# Minibinder mutations against a bacterial acetyltransferase

The target was a bacterial acetyltransferase, or possibly one domain of it.

Target sequence: MKQKMTGFHLDGENHWVAELECGHRQHVRHEPPWMERPWVLTEEGRRSRLGIELDCRRCDEVGHAVAEAVREALAAAARQAYEEAGLSGLCAEGRWELALDAIRATGLTSAIHRALTRPQ

The starting design was a helical minibinder of 63 residues: QARSSRSREELEIEIELLENEMENQWDDIKAEMKRSGASPEELQAQKAKLMAAYQEKIEALQQ

Backbone model:
Amino acid sequence: MKQKMTGFHLDGENHWVAELECGHRQHVRHEPPWMERPWVLTEEGRRSRLGIELDCRRCDEVGHAVAEAVREALAAAARQAYEEAGLSGLCAEGRWELALDAIRATGLTSAIHRALTRPQ
Amino acid sequence: QARSSRSREELEIEIELLENEMENQWDDIKAEMKRSGASPEELQAQKAKLMAAYQEKIEALQQ
Repeated sequence: MKQKMTGFHLDGENHWVAELECGHRQHVRHEPPWMERPWVLTEEGRRSRLGIELDCRRCDEVGHAVAEAVREALAAAARQAYEEAGLSGLCAEGRWELALDAIRATGLTSAIHRALTRPQ
Repeated sequence: QARSSRSREELEIEIELLENEMENQWDDIKAEMKRSGASPEELQAQKAKLMAAYQEKIEALQQ
């Protein structure tokens, strides 16, 4: 997901980090011989990069985590409703309709919140 | 044998994308190895392997 660079800071190992508009961070190290970003070493160079977009991997990871958590919650709700309807004597079509109703009625806030607040 | 080629600006953008990918890979590897108790020597060896792999990708873009 594209996010604009809004600032820069040094981490605890004295490596440069870009701050992104989403609140996530991206290392932009200058560490010769293989990570050469001379622009990051000067205030002028850093200022010239403000507003330029980077792909934020963390936003992508969070989005996939939320999608997976939601998918799992809906599948669980559908499975449980189908099984309970079967125990109550409903035919397969009736069980299917109750499973669909469970999908539509399932609150997603807990699954979304859990996925958004995981430290990893 | 006219093949499309990238402009200097397009090439610089693609190299920067590879460097950012390398940053993310190194951050992940370093975090995992530290959790498993890896020595600084093991960390440096893994960093060198990652660097060599990405250097090959960057060199391929420049050809």

The site on the target combined strands (H15, Q26, H27, L54), loops (E13, V28, R29, E31, W34 to R37) and helices (W39, R49, R57). The binder met it mainly with its first helix, while its second helix reached target W34. All structures and binding changes here came from computational prediction, with nothing measured in the lab. Each mutant was made from, and compared with, the best design so far, called the working design.

Mutant 1. N to E at position 24 was predicted to be neutral and was not kept. On the binder's first helix, N24 hydrogen bonded to target Q26 and lay against target R57. Glutamate did the same and added a salt bridge to R57, but packing on target M35 and R37 thinned elsewhere, perhaps offsetting that gain.

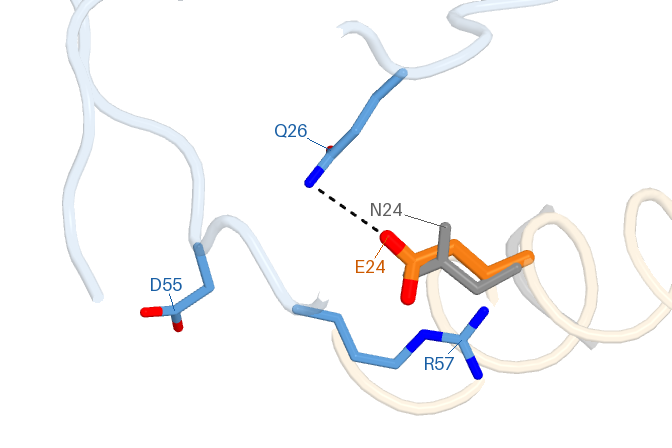
N to E at position 24, with the old side chain in gray, the new one in orange, and target Q26, D55 and R57 in blue. In every panel, a dashed line is a polar contact in that particular model; only those that persist from model to model count as bonds in the text.

Mutant 2. E to L at position 23, with K to R at position 30, was predicted to be strongly deleterious and was discarded. Binder E23, midway along the first helix, had formed salt bridges with target R29 and R37, hydrogen bonded to the R29 backbone and touched H27 and M35. Leucine can make none of those polar bonds. Binder K30 had paired with target E13 but lay near the like-charged R29, and arginine kept that positive charge. The mutant could not be placed reliably on the target.

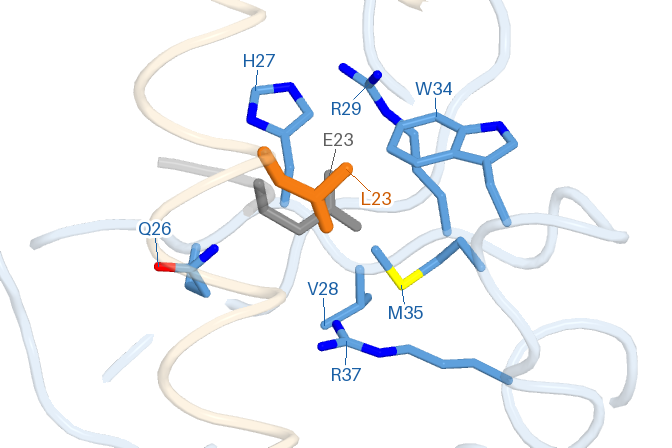
E to L at position 23, with target H27, R29, M35 and R37.

Mutant 3. With D to T at position 28, the binder was predicted to bind more weakly, and the working design stayed. Binder D28 had formed a salt bridge with target R57. The new binding mode was uncertain, but losing that charge pair is a plausible cause.

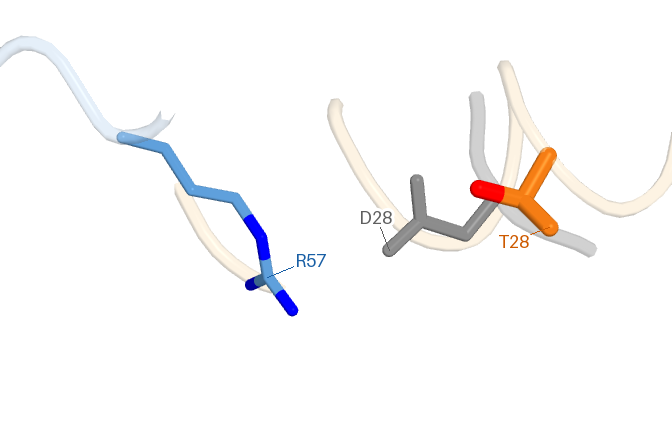
D to T at position 28, with target R57.

Mutant 4. E to L at position 23, this time alone, was predicted to be deleterious and was dropped. No dependable pose emerged, consistent with target R29 and R37 having lost their acidic partner. The decline was smaller than in mutant 2, suggesting that arginine at binder position 30 had added to the damage there.

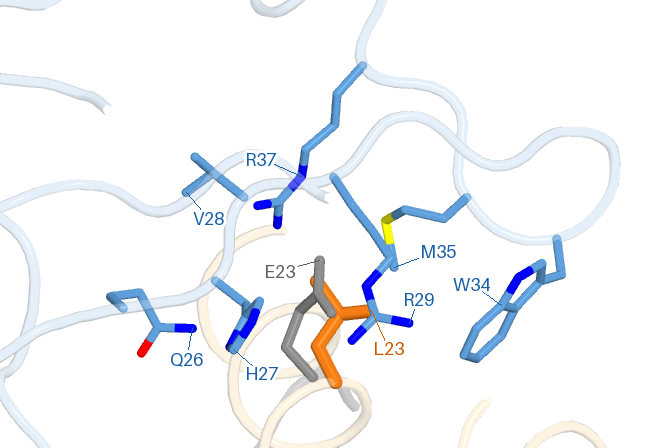
E to L at position 23 as a single mutation, with target H27, R29, M35 and R37.

Mutant 5. E to K at position 23 was predicted to bind much more weakly and was rejected. Its placement was unresolved. In the earlier pose, lysine would bring a positive charge to target R29 and R37, probably turning attraction into repulsion.

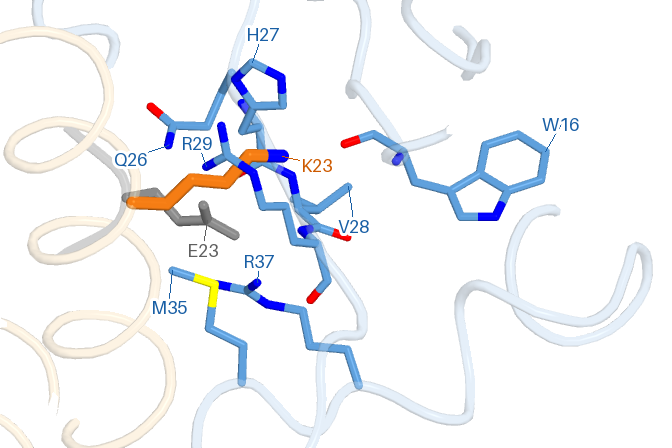
E to K at position 23, laid onto the earlier design's pose, with target H27, R29, M35 and R37.

Mutant 6. N to E at position 20 and E to D at position 23 were together predicted to be neutral, leaving the working design unchanged. The pose shifted. Binder N20 had hydrogen bonded to target R37, whereas E20 bonded to Q26 and the R57 backbone, and binder N24 lost its hold on those residues. D23 kept the salt bridge to target R29 and hydrogen bonded to H27, but no longer paired with R37. Binder E19 moved in against target H27 and R29. The rearranged contacts apparently made up for those lost.

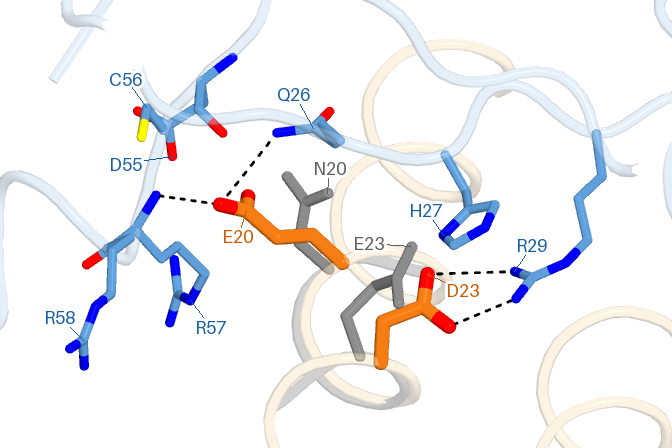
E to D at position 23 and N to E at position 20, with the old binder laid onto the new pose beside target Q26, H27, R29 and R57.

Mutant 7. The combination of E to S at position 23 and D to F at position 27 was predicted to be deleterious and was set aside. Binder D27, one helical turn from E23, had hydrogen bonded to target H27 and formed its own salt bridge with R29. The pose was unreliable, but removing both acids facing R29 is a likely explanation.

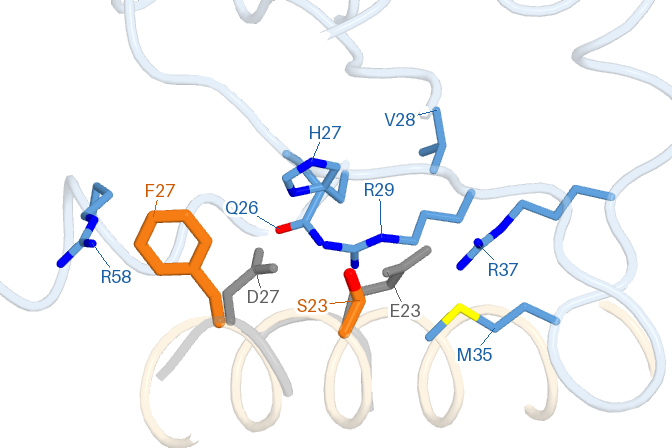
E to S at position 23 and D to F at position 27, laid onto the earlier design's pose, with target H27, R29 and R37.

Mutant 8. For E to M at position 23 with D to E at position 27, the prediction was much weaker binding, and neither was kept. Methionine removed the charge that had engaged target R29 and R37, while glutamate lengthened the acid facing H27 and R29. The complex was too uncertain to show new contacts, and either mutation could have contributed.

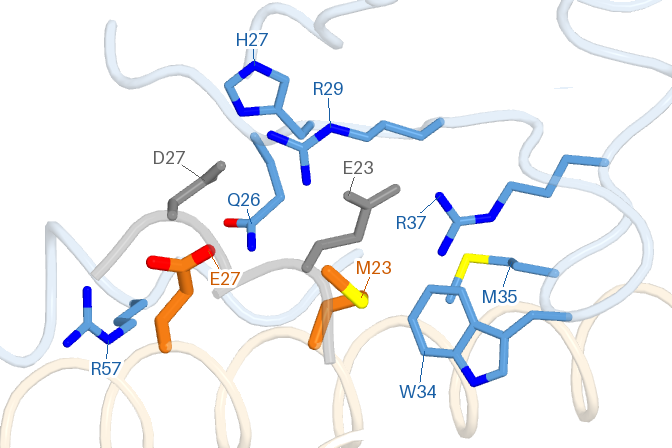
E to M at position 23 and D to E at position 27, with target H27, R29 and R37.

Mutant 9. E to S at position 19, with K to D at position 30, was predicted to be beneficial and became the working design. Binder E19 had only grazed target R37, and serine lightly brushed M35 and R37. D30 made no lasting contact, giving up the salt bridge to target E13 but also removing a positive charge near R29. Elsewhere, binder E16 gained a salt bridge to target R37, while binder K34 and K47 lost theirs to target E13 and E31. Less repulsion near R29 may have helped, though neither mutation was tested alone.

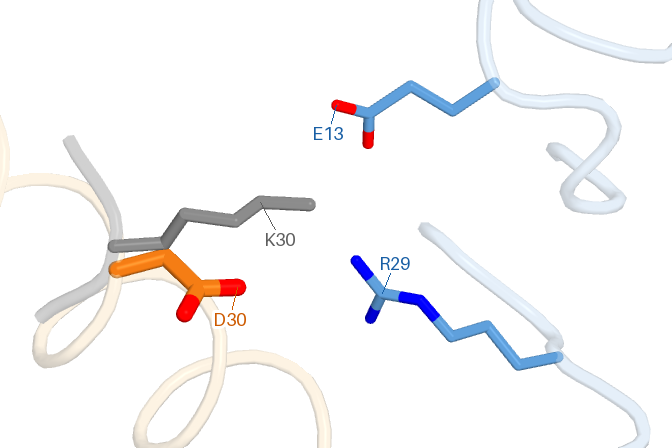
K to D at position 30, with target E13 and R29.

Mutant 10. M to F at position 22 and E to V at position 23 were jointly predicted to be strongly deleterious and were discarded. Binder M22 had rested on target W34 and M35, but phenylalanine scarcely reached M35. V23 still lay against target H27, R29 and M35, without the salt bridges or the backbone hydrogen bond. Filling that space was apparently not enough, although the poorer packing at position 22 may share the blame.

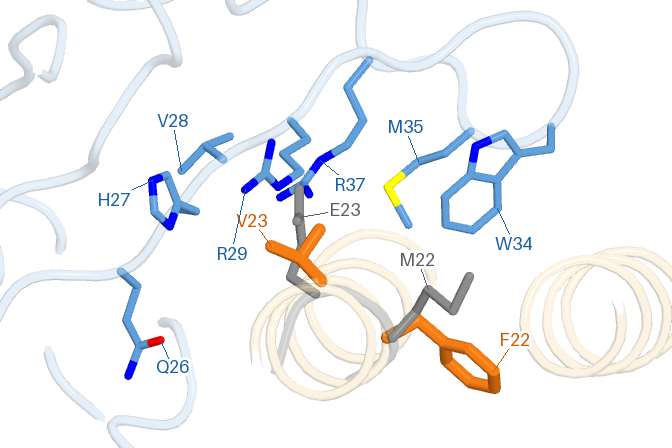
E to V at position 23 and M to F at position 22, with target R29, W34, M35 and R37.

Mutant 11. E to Y at position 16 was predicted to bind more weakly and was not adopted. Earlier along the first helix, binder E16 had formed a salt bridge with target R37. Tyrosine instead settled against target M5, W39 and L54, and this hydrophobic contact seemingly did not repay the lost charge pair.

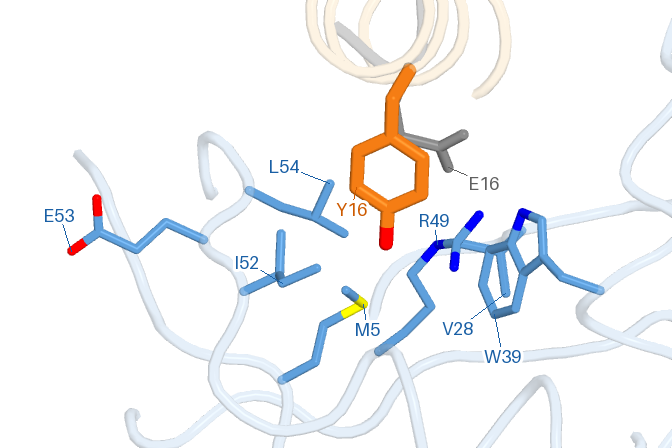
E to Y at position 16, with target M5, W39 and L54.

Mutant 12. After E to F at position 23, predicted binding was much weaker, so the working design was retained. No trustworthy pose was found. A bulky, uncharged ring presumably suited target R29 and R37 poorly, and it could not replace the hydrogen bond to the R29 backbone.

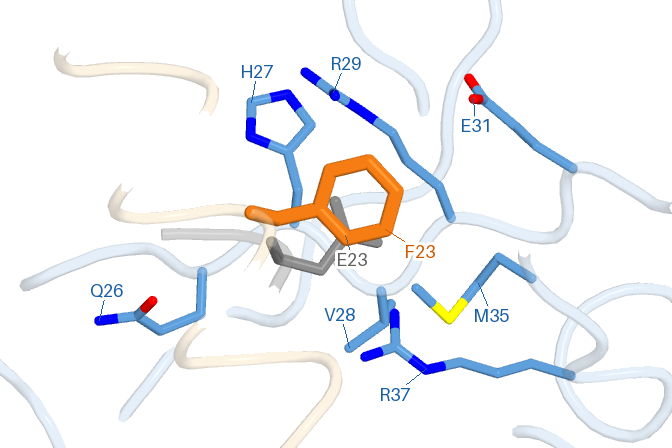
E to F at position 23, with target H27, R29, M35 and R37.

Mutant 13. S to L at position 19, paired with N to H at position 24, was predicted to be neutral and was not carried forward. Leucine packed on target R37, which serine had only brushed. Binder H24 kept contact with target Q26 and R57 and added a hydrogen bond to the D55 backbone. Binder E16 and N20 also reached target L54. The added contacts do not explain the unchanged prediction.

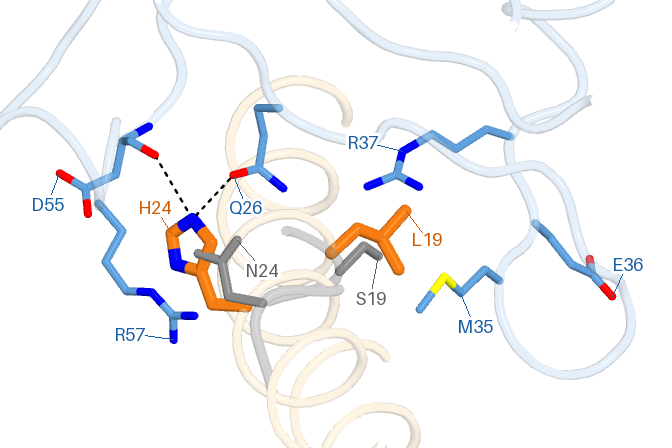
N to H at position 24 and S to L at position 19, with target Q26, R37, D55 and R57.

Mutant 14. With S to L at position 19 and E to D at position 23, the binder was predicted to bind more tightly, and it became the working design. L19 lay against target M35 and R37, and its backbone hydrogen bonded to R37. D23 kept the glutamate's salt bridges and its bond to the target R29 backbone, and added a hydrogen bond from its own backbone to R29. Binder W26 gained packing on target H15 and E31. The shorter acid may have let the helix sit closer, but each mutation had also appeared in a neutral pair, so neither can take the credit alone.

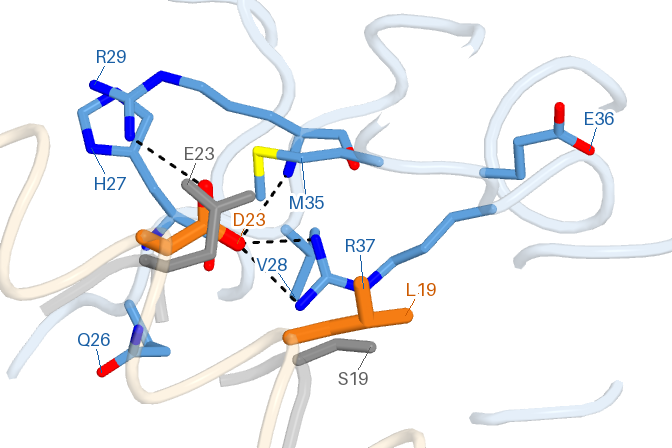
E to D at position 23 and S to L at position 19, with target H27, R29, M35 and R37.

Mutant 15. D to E at position 27, on its own, was predicted to be strongly deleterious and was rejected. Glutamate kept the hydrogen bond to target H27 and the salt bridge to R29, but no longer packed on H27. Binder L19 lost target M35, N20 lost its bond to R37, and the D23 backbone lost its bond to R29. New packing on target Q26, W39 and L54 did not compensate. The longer side chain probably nudged the helix out of its close fit.

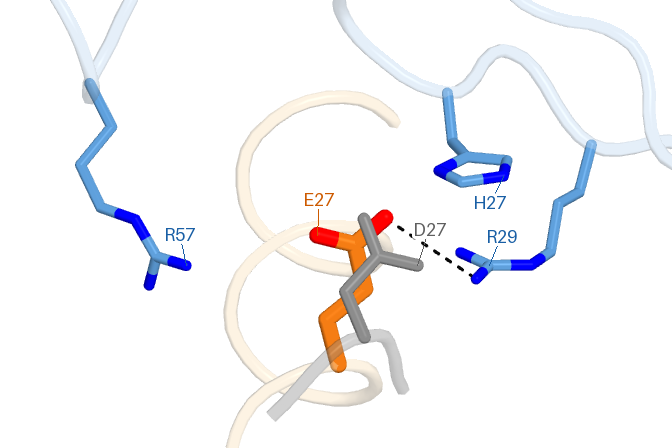
D to E at position 27, with target H27 and R29.

Mutant 16. W to K at position 26 was predicted to be deleterious and was dropped. Binder W26 had spread across target H15, R29, E31 and M35. Lysine touched only R29, bringing like charges together, and binder L19 lost contact with target M35. Both the smaller surface and the repulsion probably mattered.

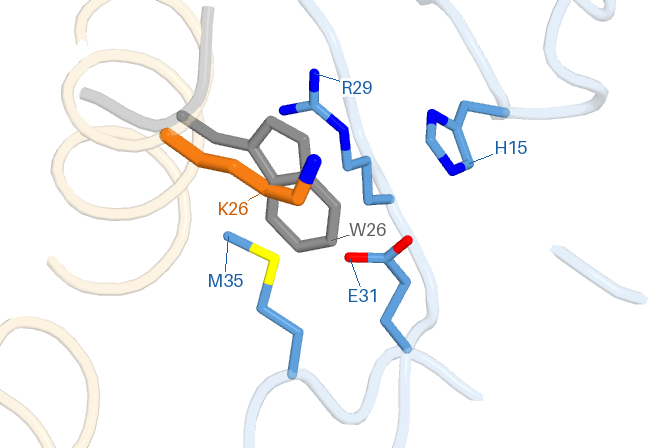
W to K at position 26, with target H15, R29, E31 and M35.

Mutant 17. N to I at position 20 was predicted to be beneficial and was taken into the working design. Binder N20 had hydrogen bonded to target R37, while isoleucine packed on target Q26 instead. The backbone of binder L19 also lost its bond to R37. Nonpolar contact with Q26, or a residue more suited to a helix than asparagine, may have outweighed these losses.

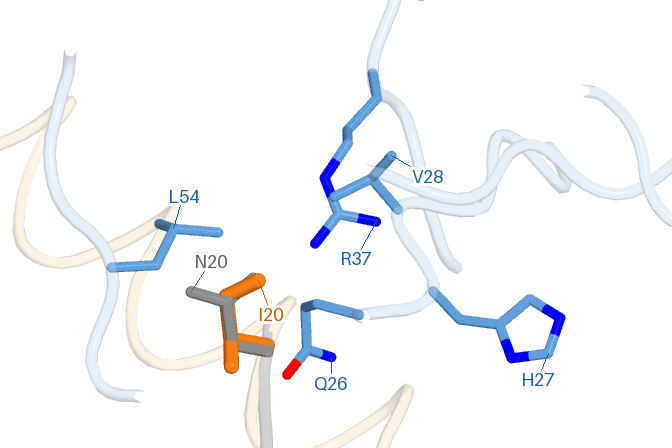
N to I at position 20, with target Q26 and R37.

Mutant 18. I to A at position 20, with M to I at position 51, was predicted to be neutral, and the working design stood. A20 still touched target Q26 and added a hydrogen bond to it through its backbone. On the second helix, I51 rested on target W34 as methionine had. Binder E16 gained a salt bridge to target R49 and L17 reached L54, while binder W26 lost target H15 and E31. Gains and losses apparently balanced.

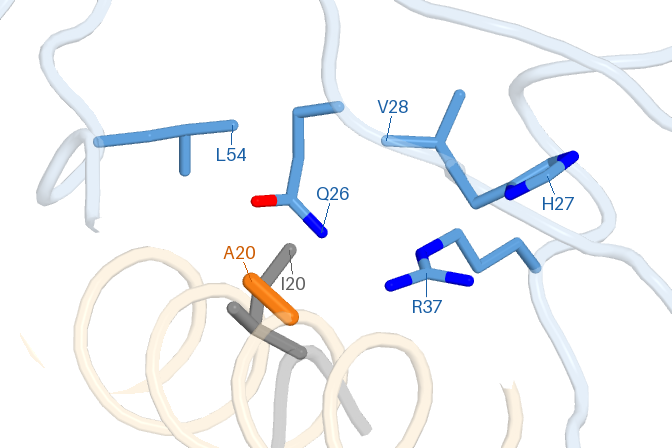
I to A at position 20, with target Q26, R37 and L54.

The best design overall was mutant 17, which was predicted to bind much more tightly than the starting design and had a confidently modelled interface. It carried E to L at position 19 (by way of S), N to I at 20, E to D at 23 and K to D at 30.

Final sequence: QARSSRSREELEIEIELLLIEMDNQWDDIDAEMKRSGASPEELQAQKAKLMAAYQEKIEALQQ

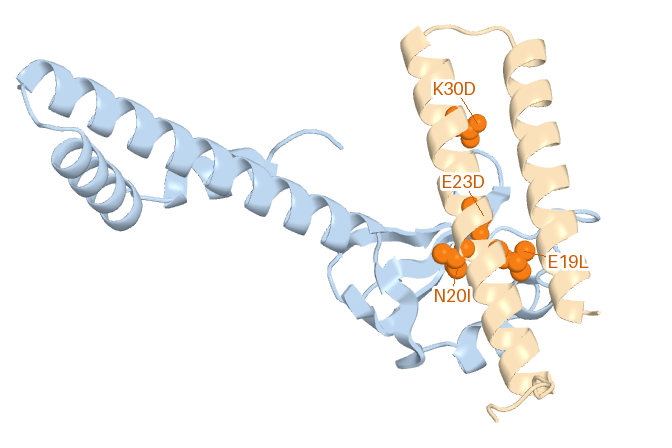
The whole final complex, with the target in pale blue, the binder in pale orange and the side chains that differ from the start as orange spheres.

The predictions favored a helix that presented acids to the target's arginines. Binder position 23 needed a carboxylate for target R29 and R37: glutamate and aspartate both served, and every mutant with an uncharged or positive residue there fared worse. Position 27 favored aspartate specifically, against target H27 and R29. Binder E16 and D28 supplied partners for target R37 and R57, and replacing either was predicted to weaken binding.

Around these charges, the predictions favored nonpolar packing, with binder W26 across target H15, R29, E31 and M35, and isoleucine at 20 on target Q26, where alanine was also tolerated in a paired mutant. Binder L19 and M22 on target M35, and M51 on target W34, completed the surface, though their separate contributions were not established. Position 24 accepted several polar side chains that hydrogen bonded to target Q26. The changes to avoid, by these predictions, were placing positive charge near target R29, lengthening the acid at 27, and trading the acids at 16 or 23 for hydrophobic contact.